# Editing an antibody Fv against pyridoxamine 5'-phosphate oxidase

Target, pyridoxamine 5'-phosphate oxidase from Actinomycetota: MSIPVSVVDVPTRLEEYGTAAFLVTVSPDGTPKVVHVAVVWEAGAATFRCAPGSGTLRNLGGVTRATDGPDATAGSGAGLGPATLIFPGPDVDTHSWLVDTTGQVHPDDPELALLAYESGVLHRPASGEQVHC

Starting antibody Fv, numbered sequentially along each chain: VH: DVQLQESGPSLVKPSQTLSLTCSVTGDSKFILFWSWIRKFPGNRLEYMGYVDKTGKTYYNPSLKSRISITRDTSKNQYYLDLNSVTTEDTATYYCANVNTEYWGQGTLVTVSA VL: DIVLTQSPATLSVTPGNSVSLSCRASQSVSEFLHWYQQKSHESPRLLIKFASDRLSGIPSRFSGSGSGTDFTLSINSVETEDFGMYFCQQFKSSPSTFGGGTKLEIK

Every structure and outcome here reflects a computed prediction of the interface, not a laboratory measurement.

Variant 1. Light-chain Phe50 rests against target Arg58 and makes a backbone hydrogen bond with it, light-chain Arg54 has no steady contact, and light-chain Ser56 touches target Thr64. Do threonine in place of Phe50, leucine in place of Arg54 and tyrosine in place of Ser56 give the target a stronger partner than the starting parent? Result: No, a weaker one is predicted, and the parent stays. The variant cannot be placed reliably on the target. Losing the ring beside Arg58 may matter, but the edits cannot be separated.

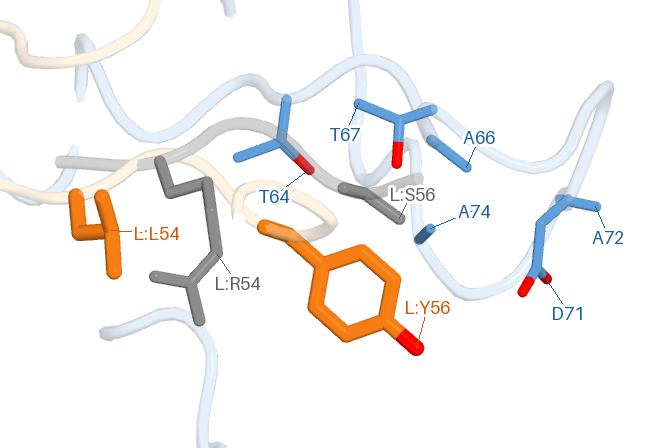
Tyrosine in place of light-chain Ser56 and leucine in place of light-chain Arg54 near target Thr64, Ala66 and Thr67, with old side chains gray, new ones orange and the target blue. Each close-up shows one of several predicted models, with close polar atoms joined by dashes; the text follows the consensus of the predictions, so the two can differ.

Variant 2. Light-chain Phe32 lies against target Pro110 and Glu111. Is the variant with valine in place of Phe32 a poorer binder than the parent? Result: Yes, a far poorer one in the prediction, and it is set aside. No dependable binding arrangement emerges. Valine is probably too short to cover the proline as an aromatic ring can.

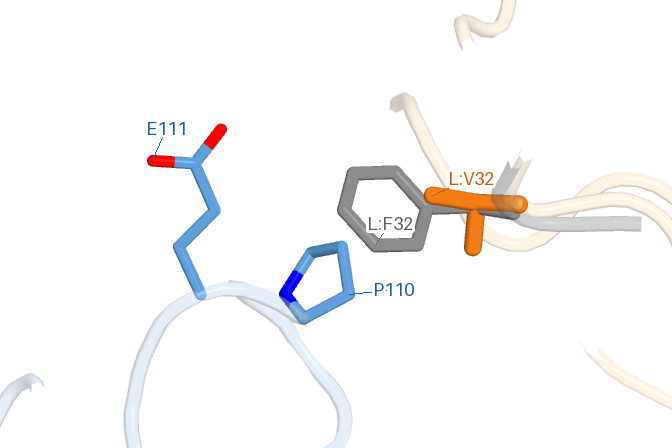
Valine in place of light-chain Phe32, overlaid on the parent's pose beside target Pro110 and Glu111.

Variant 3. Heavy-chain Tyr58, in CDR-H2, only grazes target Asp108. What happens to binding with lysine in place of Tyr58? Result: It is predicted to improve, and this variant becomes the parent. Lys58 forms a salt bridge with Asp108, while light-chain Ser94 loses its hydrogen bond to that residue. A flexible, positive side chain seems to suit this acidic loop well enough to outweigh the loss.

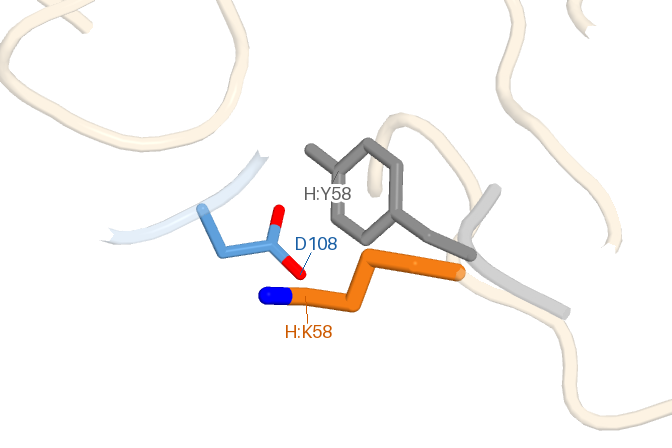
Lysine in place of heavy-chain Tyr58, beside target Asp108.

Variant 4. Light-chain Phe91 sits against target Pro110. Does tyrosine in place of Phe91 give the target a stronger partner? Result: No, an equivalent one is predicted, so the parent stays. Tyr91 keeps the proline contact, suggesting that either ring serves and the hydroxyl adds little. Elsewhere, light-chain Phe50 gains contact with target Leu57, and light-chain Ser56 leaves target Thr64.

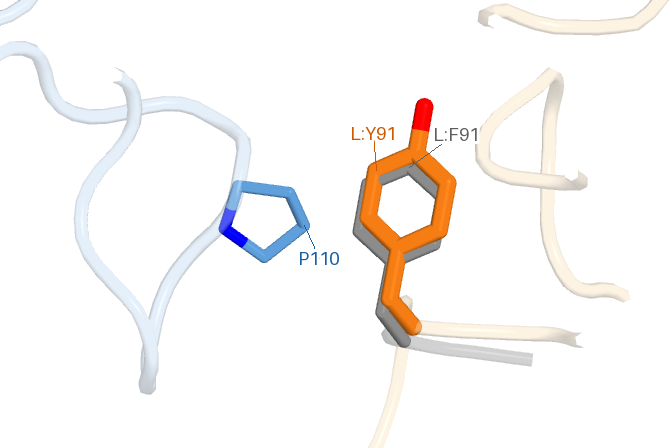
Tyrosine in place of light-chain Phe91, beside target Pro110.

Variant 5. Heavy-chain Glu101, in CDR-H3, lies along target Gly77, Ala78 and Gly79. Is the variant with proline in place of Glu101 a poorer binder? Result: No, it is a better predicted binder and becomes the parent. Pro101 touches only Ala78, and light-chain Lys49 and Ser56 lose contact with target Val63 and Thr64, respectively. The contacts do not explain the gain. Proline may stiffen the antibody loop, or it may help to remove a charge that lacks a partner.

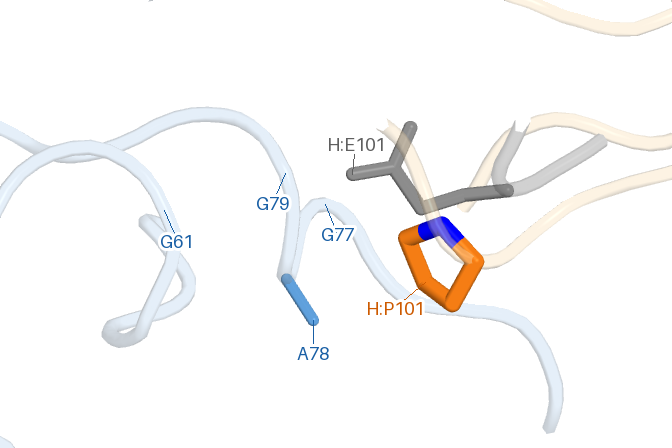
Proline in place of heavy-chain Glu101, near target Gly77, Ala78 and Gly79.

Variant 6. Heavy-chain Lys29, in CDR-H1, has no lasting contact with the target. What happens to binding with phenylalanine in place of Lys29? Result: Predicted binding weakens, and the parent stays. The ring reaches target Arg65, Thr102, Ala116 and Glu118, and heavy-chain Tyr102 gains a hydrogen bond to the backbone of target Gly77. These additions leave the decline unexplained: more contact need not mean a better design.

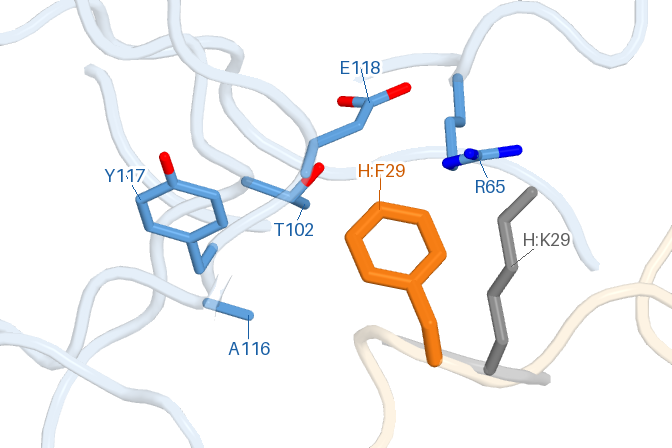
Phenylalanine in place of heavy-chain Lys29, near target Arg65, Thr102, Ala116 and Glu118.

Variant 7. Heavy-chain Phe33 covers target Pro107 and Leu114. Heavy-chain Tyr50 touches target Pro107 and Asp108, hydrogen bonding to the latter, and heavy-chain Pro101 meets target Ala78. Do methionine in place of Phe33, phenylalanine in place of Tyr50 and tyrosine in place of Pro101 make a stronger partner? Result: No, a weaker one is predicted, and none is kept. The antibody shifts. Met33 retains only Pro107, Phe50 touches Asp108 without the hydrogen bond, and Tyr101 meets target Ala78 and Gly79. Heavy-chain Val98 also leaves Pro107. A looser fit around that target loop is a plausible cause, though no single edit can be blamed.

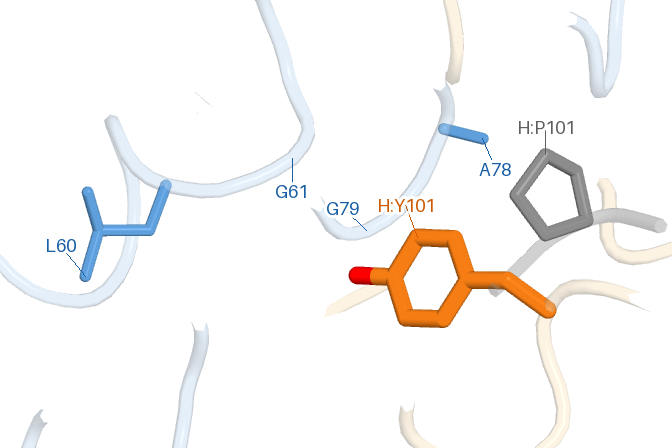
Tyrosine in place of heavy-chain Pro101, near target Leu60, Gly61, Ala78 and Gly79.

Variant 8. The parent's heavy-chain Phe33 spans target Pro107 and Leu114. Is the variant with only leucine in place of Phe33 a poorer binder? Result: Yes, it is predicted to be much poorer and is dropped. Leu33 keeps Pro107 but misses Leu114, and the antibody moves. Methionine lost the same contact, so this site probably needs the breadth of a ring as well as hydrophobicity.

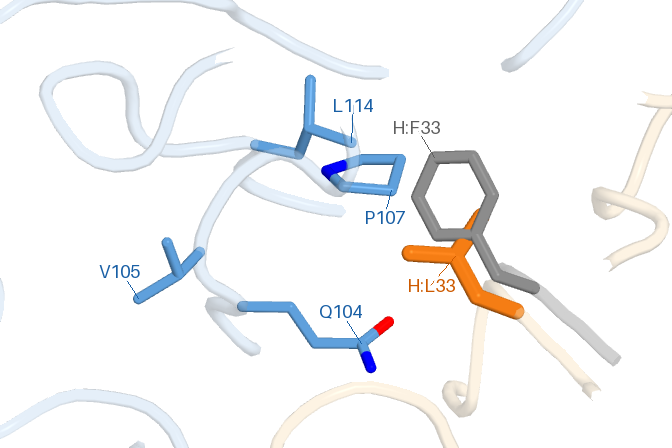
Leucine in place of heavy-chain Phe33, near target Pro107 and Leu114.

Variant 9. Heavy-chain Phe30 rests on target Thr102 and Glu118, heavy-chain Lys56 has no steady partner, and heavy-chain Lys58 pairs with target Asp108. What happens with threonine in place of Phe30, serine in place of Lys56 and tyrosine in place of Lys58? Result: Modelled binding gets much weaker, and the parent stays. Thr30 touches target Leu80 and makes a backbone hydrogen bond to target Gln104, Ser56 remains unengaged, and Tyr58 merely brushes Asp108. Losing both the position 30 ring and the Asp108 salt bridge probably outweighs gains elsewhere, including a salt bridge from light-chain Lys92 to target Glu111.

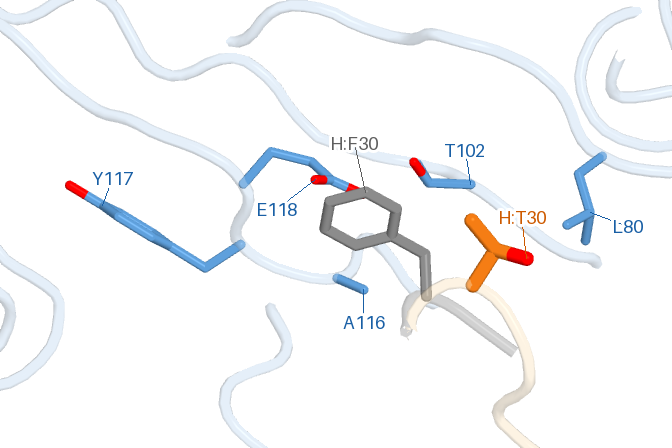
Threonine in place of heavy-chain Phe30, near target Leu80, Thr102 and Glu118.

Variant 10. Heavy-chain Val98 touches target Pro107, while heavy-chain Phe30 and Lys58 have the parent contacts just described. Do threonine in place of Phe30, tyrosine in place of Lys58 and isoleucine in place of Val98 give the target a stronger partner? Result: No, the prediction is a weaker one, and the parent stays. Thr30 keeps target Thr102 but not Glu118, Tyr58 touches target Asp108 without a salt bridge, and Ile98 stays on Pro107. The edits shared with variant 9 are the likely causes, and variant 3 independently favors lysine at position 58.

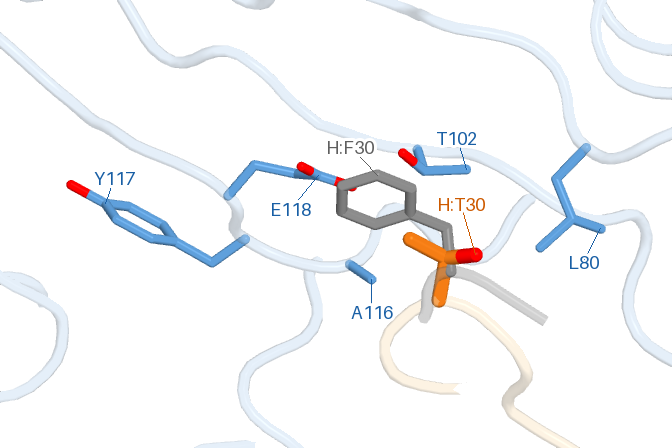
Threonine in place of heavy-chain Phe30, with target Thr102, Ala116, Tyr117 and Glu118.

Variant 11. Heavy-chain Lys29 makes no steady contact, light-chain Asp53 forms a salt bridge with target Arg58, and light-chain Lys92 just skims target Pro110. Is the variant with phenylalanine in place of Lys29, glutamine in place of Asp53 and arginine in place of Lys92 a poorer binder? Result: No, it is predicted to bind better, and all three edits pass into the new parent. Phe29 lies across target strand residues Thr102, Ala116, Tyr117 and Glu118. Gln53 hydrogen bonds to the Arg58 backbone, and Arg92 leans on Pro110 and forms a salt bridge with target Glu111. Heavy-chain Lys58 now touches target Asp108 without its salt bridge. Since Phe29 alone was unfavorable, the gain presumably comes from one or both light-chain edits or from the combination.

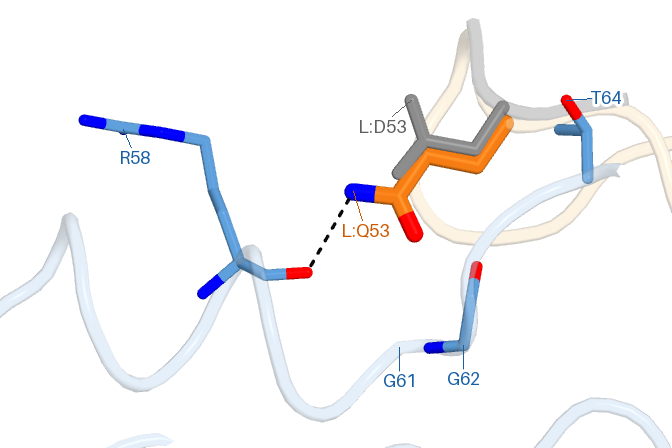
Glutamine in place of light-chain Asp53 near target Arg58 and Gly61, with the earlier antibody overlaid on the variant's pose.

Variant 12. Heavy-chain Phe30 now touches target Leu80 and Thr102 and makes a backbone hydrogen bond to target Gln104. Light-chain Lys49, a framework residue, hydrogen bonds to the backbones of target Gly61 and Gly79, while light-chain Leu55 has no stable contact. What happens with threonine in place of Phe30, arginine in place of Lys49 and valine in place of Leu55? Result: Binding is predicted to weaken, and the parent stays. Thr30 retains only Thr102, Arg49 bonds instead to the backbones of target Arg58 and Leu60, and Val55 remains unengaged. The antibody shifts, and heavy-chain Phe29 loses target Thr102 and Ala116. That displacement may be the cost, but this variant cannot assign it to one edit.

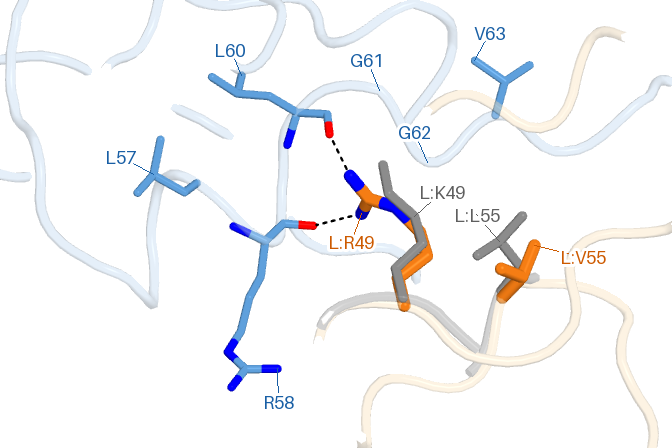
Arginine in place of light-chain Lys49 and valine in place of light-chain Leu55 near target Arg58, Leu60 and Gly61, with the parent overlaid on the variant's pose.

Variant 13. Heavy-chain Phe29 covers target Thr102, Ala116, Tyr117 and Glu118. Does leucine in place of Phe29 make a stronger partner? Result: No, a far weaker one is predicted, and phenylalanine stays. Leu29 finds no steady contact, the antibody moves, and heavy-chain Asn99 loses its hydrogen bond to target Gln104. In this parent the ring appears to anchor a pose that leucine cannot hold, although variant 6 shows that it does not help in every setting.

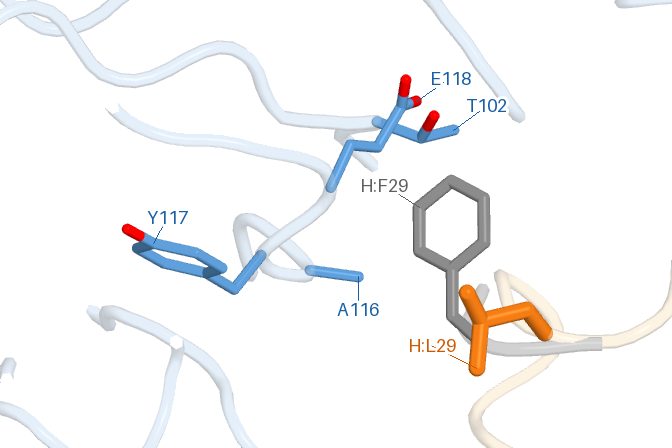
Leucine in place of heavy-chain Phe29, near target Thr102, Ala116, Tyr117 and Glu118.

Variant 14. Light-chain Lys49 links the backbones of target Gly61 and Gly79. Is the variant with only arginine in place of Lys49 a poorer binder? Result: Yes, far poorer by prediction, so lysine stays. Arg49 again bonds to the backbones of target Arg58 and Leu60. The antibody shifts, costing heavy-chain Phe29 part of its packing and heavy-chain Asn99 its bond to target Gln104. The charge is unchanged, so the likely issue is shape: lysine's compact tip fits where arginine's broad one takes other partners.

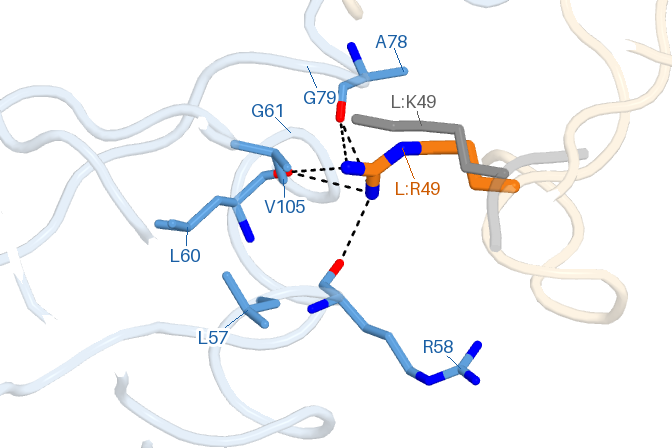
Arginine in place of light-chain Lys49 near target Arg58, Leu60, Gly61 and Gly79, with the parent overlaid on the variant's pose.

Variant 15. Light-chain Leu55, in CDR-L2, has no consistent contact with the target. What happens with only valine in place of Leu55? Result: Computed binding gets much weaker, and leucine stays. Val55 is no more engaged, but light-chain Lys49 and Gln53 lose their hydrogen bonds to the backbones of target Gly79 and Arg58, respectively. Leucine probably supports these neighbors from behind. This edit and arginine at position 49 each do more harm alone than the whole of variant 12, so their effects do not simply add.

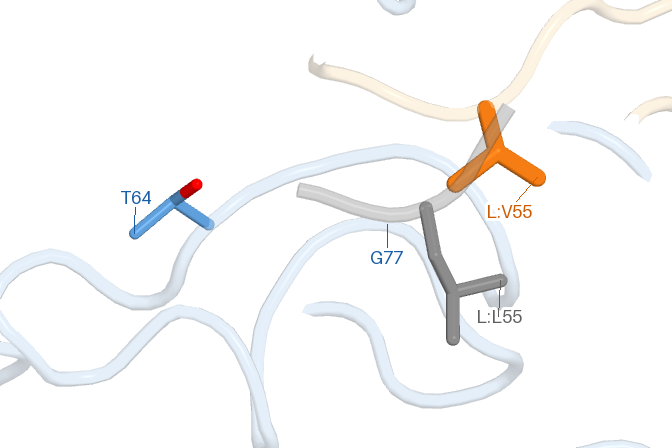
Valine in place of light-chain Leu55, with target Thr64 and Gly77.

The best design is variant 11, which is predicted to bind far better than the start and has a confidently modelled interface. It carries heavy-chain Phe29, Lys58 and Pro101 and light-chain Gln53 and Arg92.

Final design: VH: DVQLQESGPSLVKPSQTLSLTCSVTGDSFFILFWSWIRKFPGNRLEYMGYVDKTGKTKYNPSLKSRISITRDTSKNQYYLDLNSVTTEDTATYYCANVNTPYWGQGTLVTVSA VL: DIVLTQSPATLSVTPGNSVSLSCRASQSVSEFLHWYQQKSHESPRLLIKFASQRLSGIPSRFSGSGSGTDFTLSINSVETEDFGMYFCQQFRSSPSTFGGGTKLEIK

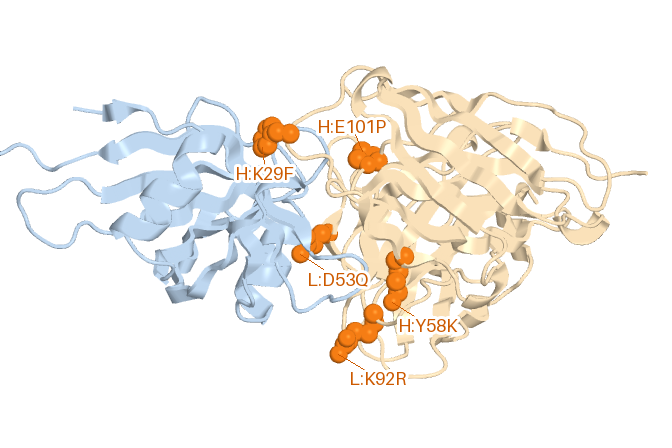
The whole final complex, with the target pale blue, the antibody pale orange and the side chains that differ from the start as orange spheres.

Against this target, the predictions favor aromatic rings at heavy-chain 33, over target Pro107 and Leu114, and at light-chain 32, over target Pro110. With the final light chain, they also favor phenylalanine at heavy-chain 29, against the target strands. Heavy-chain Phe30 and Tyr50 look worth keeping, though neither was edited alone, while light-chain 91 accepts phenylalanine or tyrosine.

Near the target's acidic loop, they favor lysine at heavy-chain 58, beside target Asp108. Light-chain Arg92, facing target Glu111, and light-chain Gln53, on the backbone of target Arg58, are supported only as part of a combination. The target's glycine-rich stretches suit proline at heavy-chain 101 and lysine at light-chain 49, apparently backed by light-chain Leu55.

The predictions argue against trading the key rings for aliphatic side chains, treating arginine as interchangeable with lysine, or trimming a residue merely because it does not touch the target.